# Fitting an antibody to a thioredoxin-like fold

How does an antibody grip a surface where oily and charged groups lie side by side? This site, on a thioredoxin-like fold domain-containing protein from Campylobacterales, spreads aromatic rings, leucines, lysines and acids across helices, a strand and loops. Covering nonpolar groups is generally favorable, but burying a charge without a partner is costly.

Target: MKTILLVSFLFGSILMIKEQSLLKTETMTYEKALAISKQNNKPIMLKLTANNCKFCLKMENEVLSDIGVKSLLDENFITVSFNVDKEALPLNLEKSITPTFVFVDKNEKITSKLPGSWSKKDFIELLNNRI

Starting antibody Fv: VH: QVQLKQSGPGLVQPGGSLSITCTVSGFDFDYSNVHWVRQSPGKGLEWLGVILYGGNPAYNTPFTSRLSINKDNSKSQVFFKMNSLQSNDTAIYYCARNAFDGGSHLAYWGQGTLVTVSA VL: DIQMTQSPVILSVSPGERVSFSCRASQSVLQNLHWYQQRTNGSPRLLIKYANLRESGIPSRFSGSGSGTDFTLSINSVESEDIADYYCQQTERFPFTFGAGTKLELK

Backbone model:
């Protein structure tokens, strides 16, 4: 982040705004998430999805779209999404049921794995237990 | 309401075969993983295997040569077959499934099928 | 295979007492640990999922705690209907494995 700001400053304000916009539209990588996790002292939540995943859609529509859940995630976690059909998984994670939520600390230790879709009530409690 | 109802025999001769049908009613069978667990005085609760919703089974290693789990989505049925039974296979056999809302916990259990292998 | 060790084998308590059940895994299962109750002639009944989440319909006197290798199920005020066998199960890794159980009985 600071290195990007330094480079942007050298090329003027228009380049800095354009680089910030590109960073906002780019998909979060695991390596970027780990760097942010270390800098901000926040755990990582990996969201593992798949093509044509009915329960992934259920989870998105009923739980992850909720403004309270979004706020809880944005404030306390670094979220990274992976499609297990399109991407290699980090940390030697194996493909399993989807969705799956994997919690990783700043030292790359897996601290929790939550397979499946969850009710909003249960997911909020699960998140709070992992802050 | 999700229900798992089990059928199959109660008495098996040594060396014989066991077949149990687990019929799942209620919710979205096509997206259910169905597990099999047996309970005996000697080994307690023992996980035998699973049929994943995509149709692929996984078996506990000691049973791979004599256990077959299959399903028929049109009938919402899972078929458990085990060959070469001996007296130490006497147990209550359960089918069980994960919850619809997720997880690997076994939220719904069949009533159990008592299987006795007579000497 | 991950061994699940439950202790004690038997818990004898009076109604209204607090009781704790211990479950230990031979290697970390993270929070992929579940507790089941089994009454005489019944099928196992899920009580606690993922170490500390109470299943819907389970009385609030039941609670779970722990992560990694050491887990506890507690009943804060035992009732006569709680007389049963209690089992832990890990689901971190195939094969899924159960503890040998703890029997709860009344004095």
């Amino acid at each position: 982040m600071k290195t990007i700001l330094l480079v942007s400053f050298l090329f003027g304000s228009i380049l800095m705004i354009k680089e910030q916009s590109l960073l906002k539209t780019e998909t979060m990588t695991y390596e970027k998430a780990l760097a942010i996790s270390k800098q901000n002292n926040k755990p990582i939540m990996l969201k593992l999805t798949a093509n044509n995943c009915k329960f992934c859609l259920k989870m998105e529509n009923e739980v992850l779209s909720d403004i309270g859940v979004k706020s809880l995630l944005d404030e306390n976690f670094i979220t990274v999404s992976f499609n297990v059909d399109k991407e290699a998984l980090p940390l030697n994670l194996e493909k399993s049921i989807t969705p799956t939520f994997v919690f990783v600390d700043k030292n790359e230790k897996i601290t929790s794995k939550l397979p499946g879709s969850w009710s909003k009530k249960d997911f909020i409690e699960l998140l709070n237990n992992r802050i | 309401q999700v229900q798992l109802k089990q059928s199959g025999p109660g008495l098996v001769q040594p060396g014989g075969s066991l077949s149990i049908t687990c019929t799942v009613s209620g919710f979205d069978f096509d997206y259910s993983n169905v597990h099999w667990v047996r309970q005996s005085p000697g080994k307690g609760l023992e996980w035998l295997g699973v049929i994943l919703y995509g149709g692929n089974p996984a078996y506990n290693t000691p049973f791979t040569s004599r256990l077959s789990i299959n399903k028929d989505n049109s009938k919402s049925q899972v078929f458990f077959k085990m060959n070469s039974l001996q007296s130490n296979d006497t147990a209550i056999y359960y089918c069980a499934r994960n919850a619809f809302d997720g997880g690997s916990h076994l939220a719904y259990w069949g009533q159990g099928t008592l299987v006795t292998v007579s000497a | 295979d991950i061994q699940m060790t439950q202790s004690p084998v038997i818990l004898s308590v009076s109604p209204g007492e607090r009781v704790s059940f211990s479950c230990r895994a031979s290697q970390s299962v993270l929070q992929n640990l579940h507790w089941y109750q089994q009454r005489t002639n019944g099928s196992p009944r899920l009580l606690i999922k993922y170490a500390n989440l109470r299943e819907s319909g389970i009385p609030s006197r039941f609670s779970g705690s722990g992560s990694g290798t050491d887990f506890t199920l507690s009943i804060n005020s035992v009732e006569s209907e709680d007389i049963a066998d209690y089992y832990c199960q890990q689901t971190e890794r195939f094969p899924f494995t159960f503890g040998a159980g703890t029997k709860l009985e009344l004095k």

Every structure and change in binding here is computed, not measured. Numbering runs sequentially along each chain. Antibody residues are marked heavy or light, and all others are the target's. The parent is the best design so far.

## 1. Heavy Gly102→Tyr

This replacement puts a ring in CDR-H3 of a design with no reliable pose. Is the candidate a stronger binder, a weaker one, or unchanged?

Result: Weaker, as predicted. It has no dependable pose either, so contacts cannot tell us why.

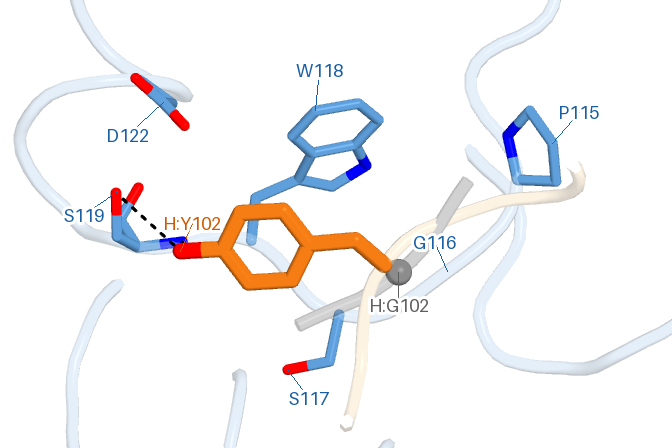
Heavy Gly102→Tyr, old residue gray and new orange, with target Ser117, Trp118 and Asp122 in blue. Throughout, dashed lines are the polar contacts of just the one model drawn; some don't hold up in repeat predictions, and the text doesn't count them.

## 2. Heavy Asp101→Asn / heavy Gly102→Tyr / light Leu53→Tyr

CDR-H3 loses a charge, and both it and CDR-L2 gain a ring, at positions whose contacts are unknown. Harmful or helpful?

Result: Harmful to predicted binding, apparently. The pose stays uncertain, and no single replacement can be blamed.

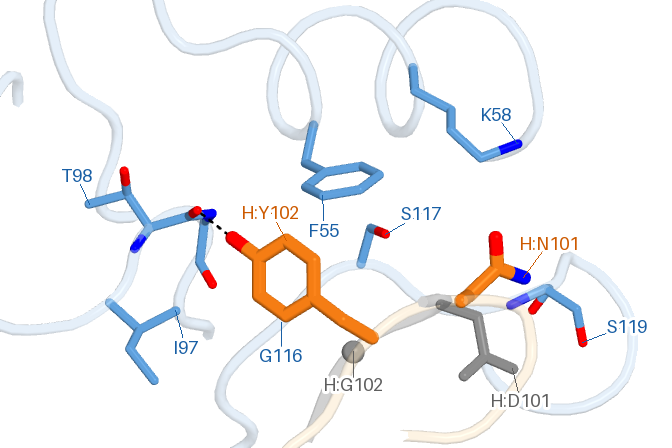
Heavy Asp101→Asn / heavy Gly102→Tyr, with target Phe55, Ile97 and Ser117.

## 3. Heavy Ser104→Gly / light Leu53→Ile

Still without contacts to consult, we have a more flexible CDR-H3 and a differently branched side chain in CDR-L2. Does this candidate bind less or more avidly than the parent?

Result: Less avidly, by computation. No clear pose emerges to explain it, and the starting design remains the parent.

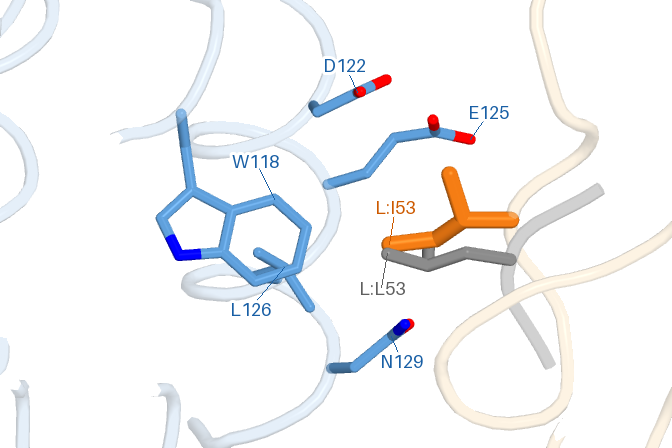
Light Leu53→Ile, with target Asp122, Glu125 and Leu126.

## 4. Heavy Tyr31→Asp / heavy Ala58→Ser / heavy Asp101→Glu

CDR-H1 gains an acid, CDR-H2 a hydroxyl, and CDR-H3 a longer acid. The old contacts are unknown. Is binding better, or not?

Result: Better, yes, in the prediction, and all three replacements carry forward. A credible pose appears, with heavy Asp31 forming a salt bridge to Lys54 and resting on Phe55. Heavy Glu101 grazes Ser117, Trp118 and Ser119, while heavy Ser58 makes no lasting contact. The charge pair may anchor the pose, though its contribution is not isolated.

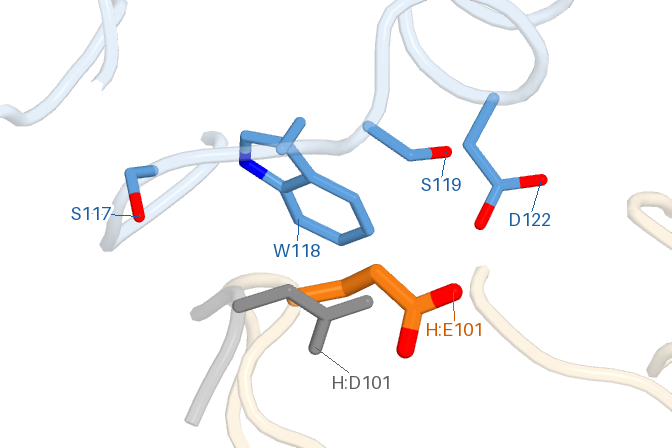
Heavy Asp101→Glu, with target Ser117, Trp118 and Ser119.

## 5. Heavy Asp31→Leu / heavy Tyr53→Asn / light Lys49→Arg / light Leu53→Glu

Heavy Asp31 pairs with Lys54 and shares Phe55 with heavy Tyr53 of CDR-H2. Light Lys49, in the framework, pairs with Asp122, and light Leu53 lies against Asp122, Glu125 and Leu126. Would these replacements strengthen the grip?

Result: No, the modelled grip is far weaker, and the pose becomes uncertain. Plausible causes include removing the partner of Lys54, stripping a ring from Phe55 and placing an acid beside two target acids.

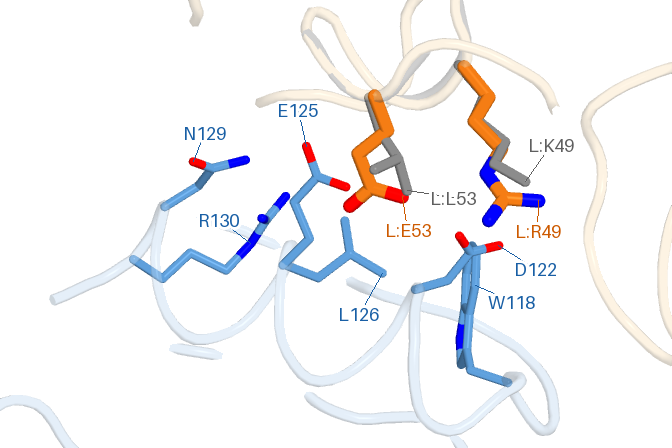
Light Leu53→Glu / light Lys49→Arg, laid onto the parent's pose, with target Asp122, Glu125 and Leu126.

## 6. Heavy Tyr53→Thr / light Lys49→Arg / light Tyr50→Thr

Heavy Tyr53 touches Phe55, light Lys49 pairs with Asp122, and light Tyr50 in CDR-L2 covers Leu114, Pro115 and Trp118. Suppose our budget covers only improved binders. Does this one qualify?

Result: It doesn't; predicted binding falls steeply, leaving no reliable pose. Threonine is probably too small to stand in for either ring, although the arginine, shared with the previous candidate, may also hurt.

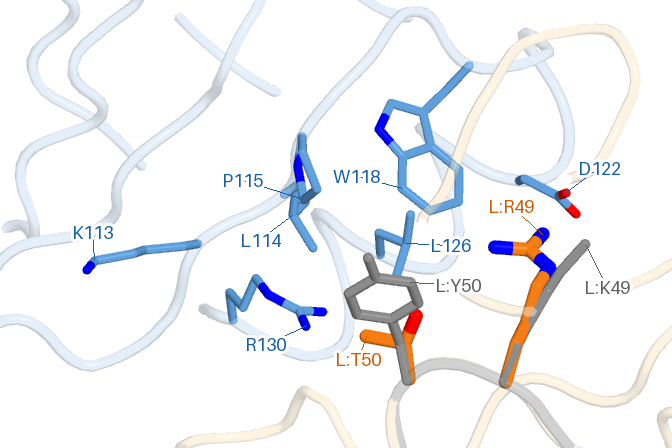
Light Tyr50→Thr / light Lys49→Arg, laid onto the parent's pose, with target Leu114, Pro115, Trp118 and Asp122.

## 7. Light Asn52→Phe

Light Asn52 in CDR-L2 hydrogen-bonds to Asn129, which a phenylalanine side chain cannot do. Where does this candidate belong: stronger, weaker or unchanged?

Result: A stronger predicted binder, and the new parent. Light Phe52 lies against Leu126 and Asn129, while light Gln31 switches its hydrogen bond from Ser112 to Asn129. The helix seems to gain nonpolar cover while keeping a polar partner.

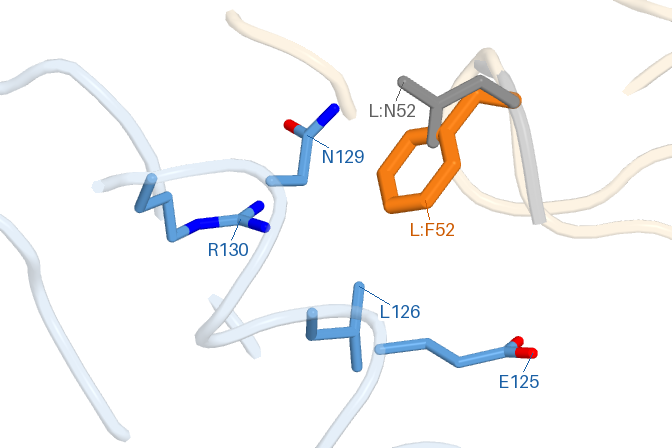
Light Asn52→Phe, with target Leu126 and Asn129.

## 8. Heavy Phe29→Leu / heavy Leu52→Trp / heavy Ser104→Leu / light Arg93→Gly

Heavy Ser104 in CDR-H3 just brushes Pro115. The others, in CDR-H1, CDR-H2 and CDR-L3, have no consistent target contact. Is the combination harmful or helpful?

Result: Helpful, the prediction suggests, so all four stay. Heavy Trp52 reaches Ile97, and heavy Leu104 settles onto Pro115. Larger nonpolar side chains probably fill gaps, but we cannot divide the credit.

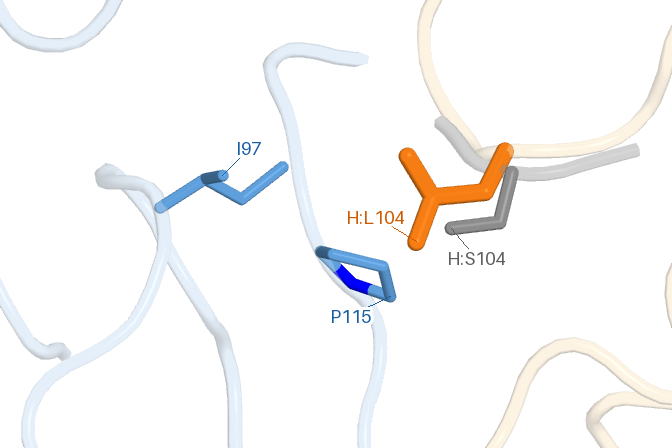
Heavy Ser104→Leu, with target Ile97 and Pro115.

## 9. Light Leu53→Tyr

Light Leu53 sits on the helix at Asp122, Glu125 and Leu126. Can you tell whether tyrosine makes the antibody bind less or more avidly?

Result: Far less avidly, as modelled. Tyrosine keeps Glu125 and Leu126 but loses Asp122, and neighboring light Phe52 loses both Leu126 and Asn129. Two adjacent rings may crowd each other here.

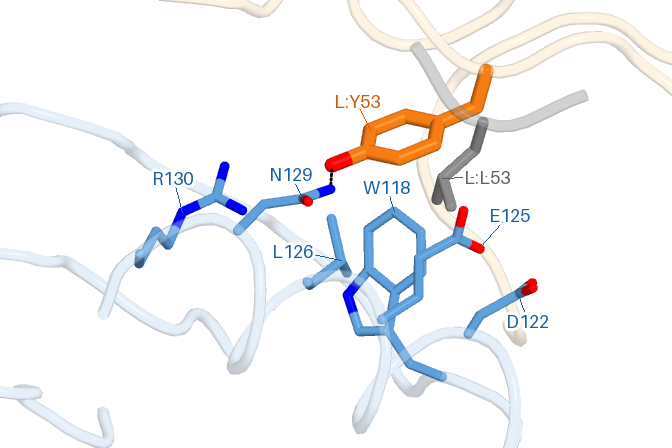
Light Leu53→Tyr, with target Asp122, Glu125, Leu126 and Asn129.

## 10. Light Leu30→Pro

Light Leu30 in CDR-L1 stretches along Ile110, Thr111, Ser112 and Lys113. Is binding better with proline, or not?

Result: Not better; it is predicted to be much worse. Proline reaches only Thr111 and Ser112. Light Phe52 gains Glu125, but light Leu53 loses Asp122. The compact, rigid residue likely covers too little of the strand.

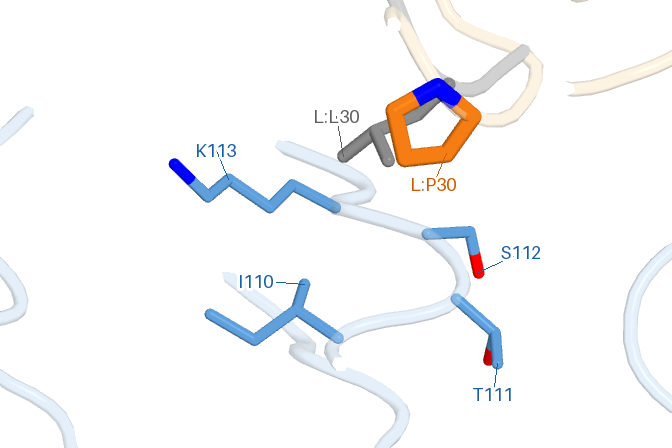
Light Leu30→Pro, with target Ile110 through Lys113.

## 11. Heavy Asn98→Glu

Heavy Asn98 in CDR-H3 makes no sustained contact with the target. Would an acid here strengthen the grip?

Result: Yes, computed binding strengthens, and this becomes the parent. Heavy Glu98 also stays off the target, yet heavy Phe100 now meets Gly116, Ser117 and Trp118. Heavy Gly102 and heavy Gly103 lose backbone hydrogen bonds to Ser117 and Pro115 respectively, and heavy Leu104 leaves Pro115. The benefit may come indirectly, through a rearranged loop.

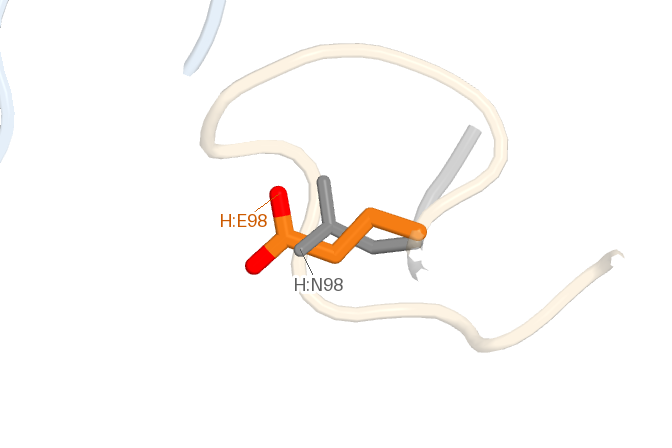
Heavy Asn98→Glu, with no target residue near enough to draw.

## 12. Heavy Asp31→Gln / heavy Glu101→Asp / heavy Leu104→Ser / light Phe52→Asn

Heavy Asp31 pairs with Lys54. Heavy Glu101 now touches Phe55 and bonds backbone to backbone with Ser117, heavy Leu104 rests on Ile97, and light Phe52 covers Leu126 and Asn129. If we can afford only improvements, does this candidate qualify?

Result: It doesn't; expected binding drops sharply, and no trustworthy pose remains. Giving up a salt bridge while shrinking three contacting side chains probably removes too much support.

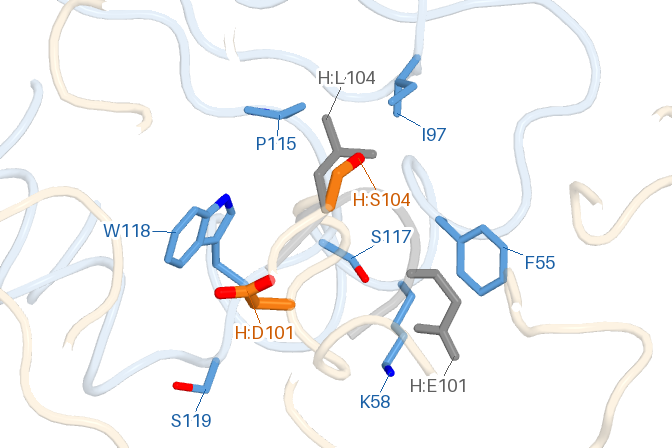
Heavy Glu101→Asp / heavy Leu104→Ser, laid onto the parent's pose, with target Phe55, Ile97 and Ser117.

## 13. Heavy Asp28→Ser / heavy Glu101→Gln

Two acids become neutral. Heavy Asp28 in CDR-H1 has no regular target partner, whereas heavy Glu101 engages Phe55 and Ser117. Stronger binder, weaker binder, or no change?

Result: Stronger, by prediction, and both replacements are kept. Heavy Gln101 preserves both contacts, and heavy Ser28 adds none. Contacts do not explain the gain, though shedding unpaired charge might.

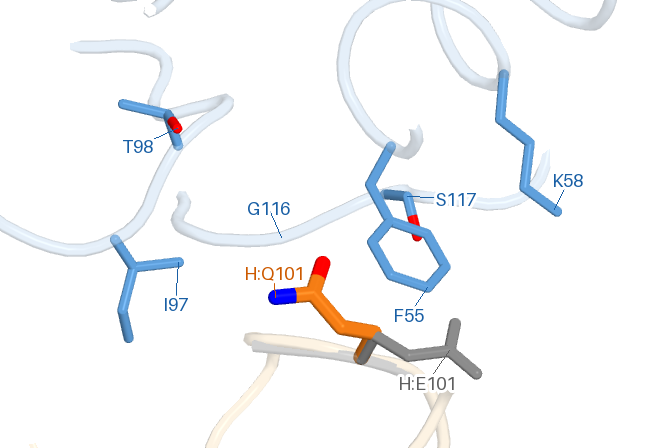
Heavy Glu101→Gln, with target Phe55 and Ser117.

## 14. Heavy Gln101→Asp / heavy Leu104→Phe

Heavy Gln101 meets Phe55 and the Ser117 backbone, while heavy Leu104 touches Ile97. Are a shorter, acidic side chain and a new ring harmful or helpful?

Result: Very harmful to predicted binding, apparently. Heavy Asp101 shifts onto Trp118, close to Asp122, where like charges may repel. Heavy Phe104 covers Ile97 and Pro115, and heavy Gly102 and heavy Gly103 regain their backbone bonds. However, heavy Asp31 loses Phe55, heavy Trp52 loses Ile97 and heavy Tyr53 loses Lys54. Either replacement could be responsible.

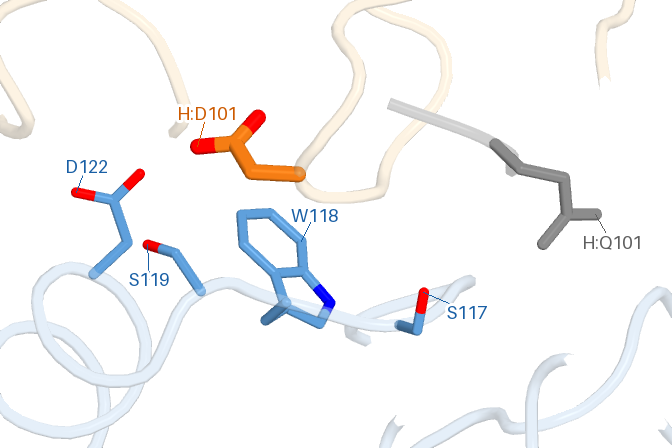
Heavy Gln101→Asp, with the parent laid onto the candidate's pose, beside target Trp118 and Asp122.

## What does this target want?

Candidate 13 is the best overall, with a confidently modelled interface and far better predicted binding than the start.

Final design: VH: QVQLKQSGPGLVQPGGSLSITCTVSGFSLDDSNVHWVRQSPGKGLEWLGVIWYGGNPSYNTPFTSRLSINKDNSKSQVFFKMNSLQSNDTAIYYCAREAFQGGLHLAYWGQGTLVTVSA VL: DIQMTQSPVILSVSPGERVSFSCRASQSVLQNLHWYQQRTNGSPRLLIKYAFLRESGIPSRFSGSGSGTDFTLSINSVESEDIADYYCQQTEGFPFTFGAGTKLELK

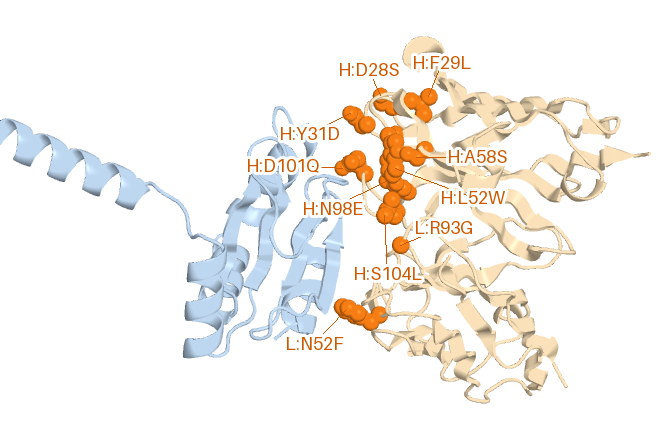
The final complex, target pale blue and antibody pale orange, with side chains that differ from the start as orange spheres.

The predictions favor rings over the target's nonpolar patches: heavy Tyr53 on Phe55, heavy Trp52 on Ile97, heavy Phe100 and light Tyr50 on Trp118, and light Phe52 on Leu126. They favor leucine at light 30 along the strand, at light 53 against the helix and, less certainly, at heavy 104.

Charges in the favored design meet their opposites: heavy Asp31 with Lys54, light Lys49 with Asp122, and light Glu92 with Lys113. Heavy Asp30, light Gln31 and light Asn32 add hydrogen bonds. CDR-H3 fares best with glutamate at heavy 98 and, apparently, a long, neutral side chain at heavy 101.

The clearest predicted penalties come from proline at light 30 and tyrosine at light 53. Combined replacements also argue against shrinking the contacting rings, removing the partner of Lys54, or bringing acids near Asp122 and Glu125.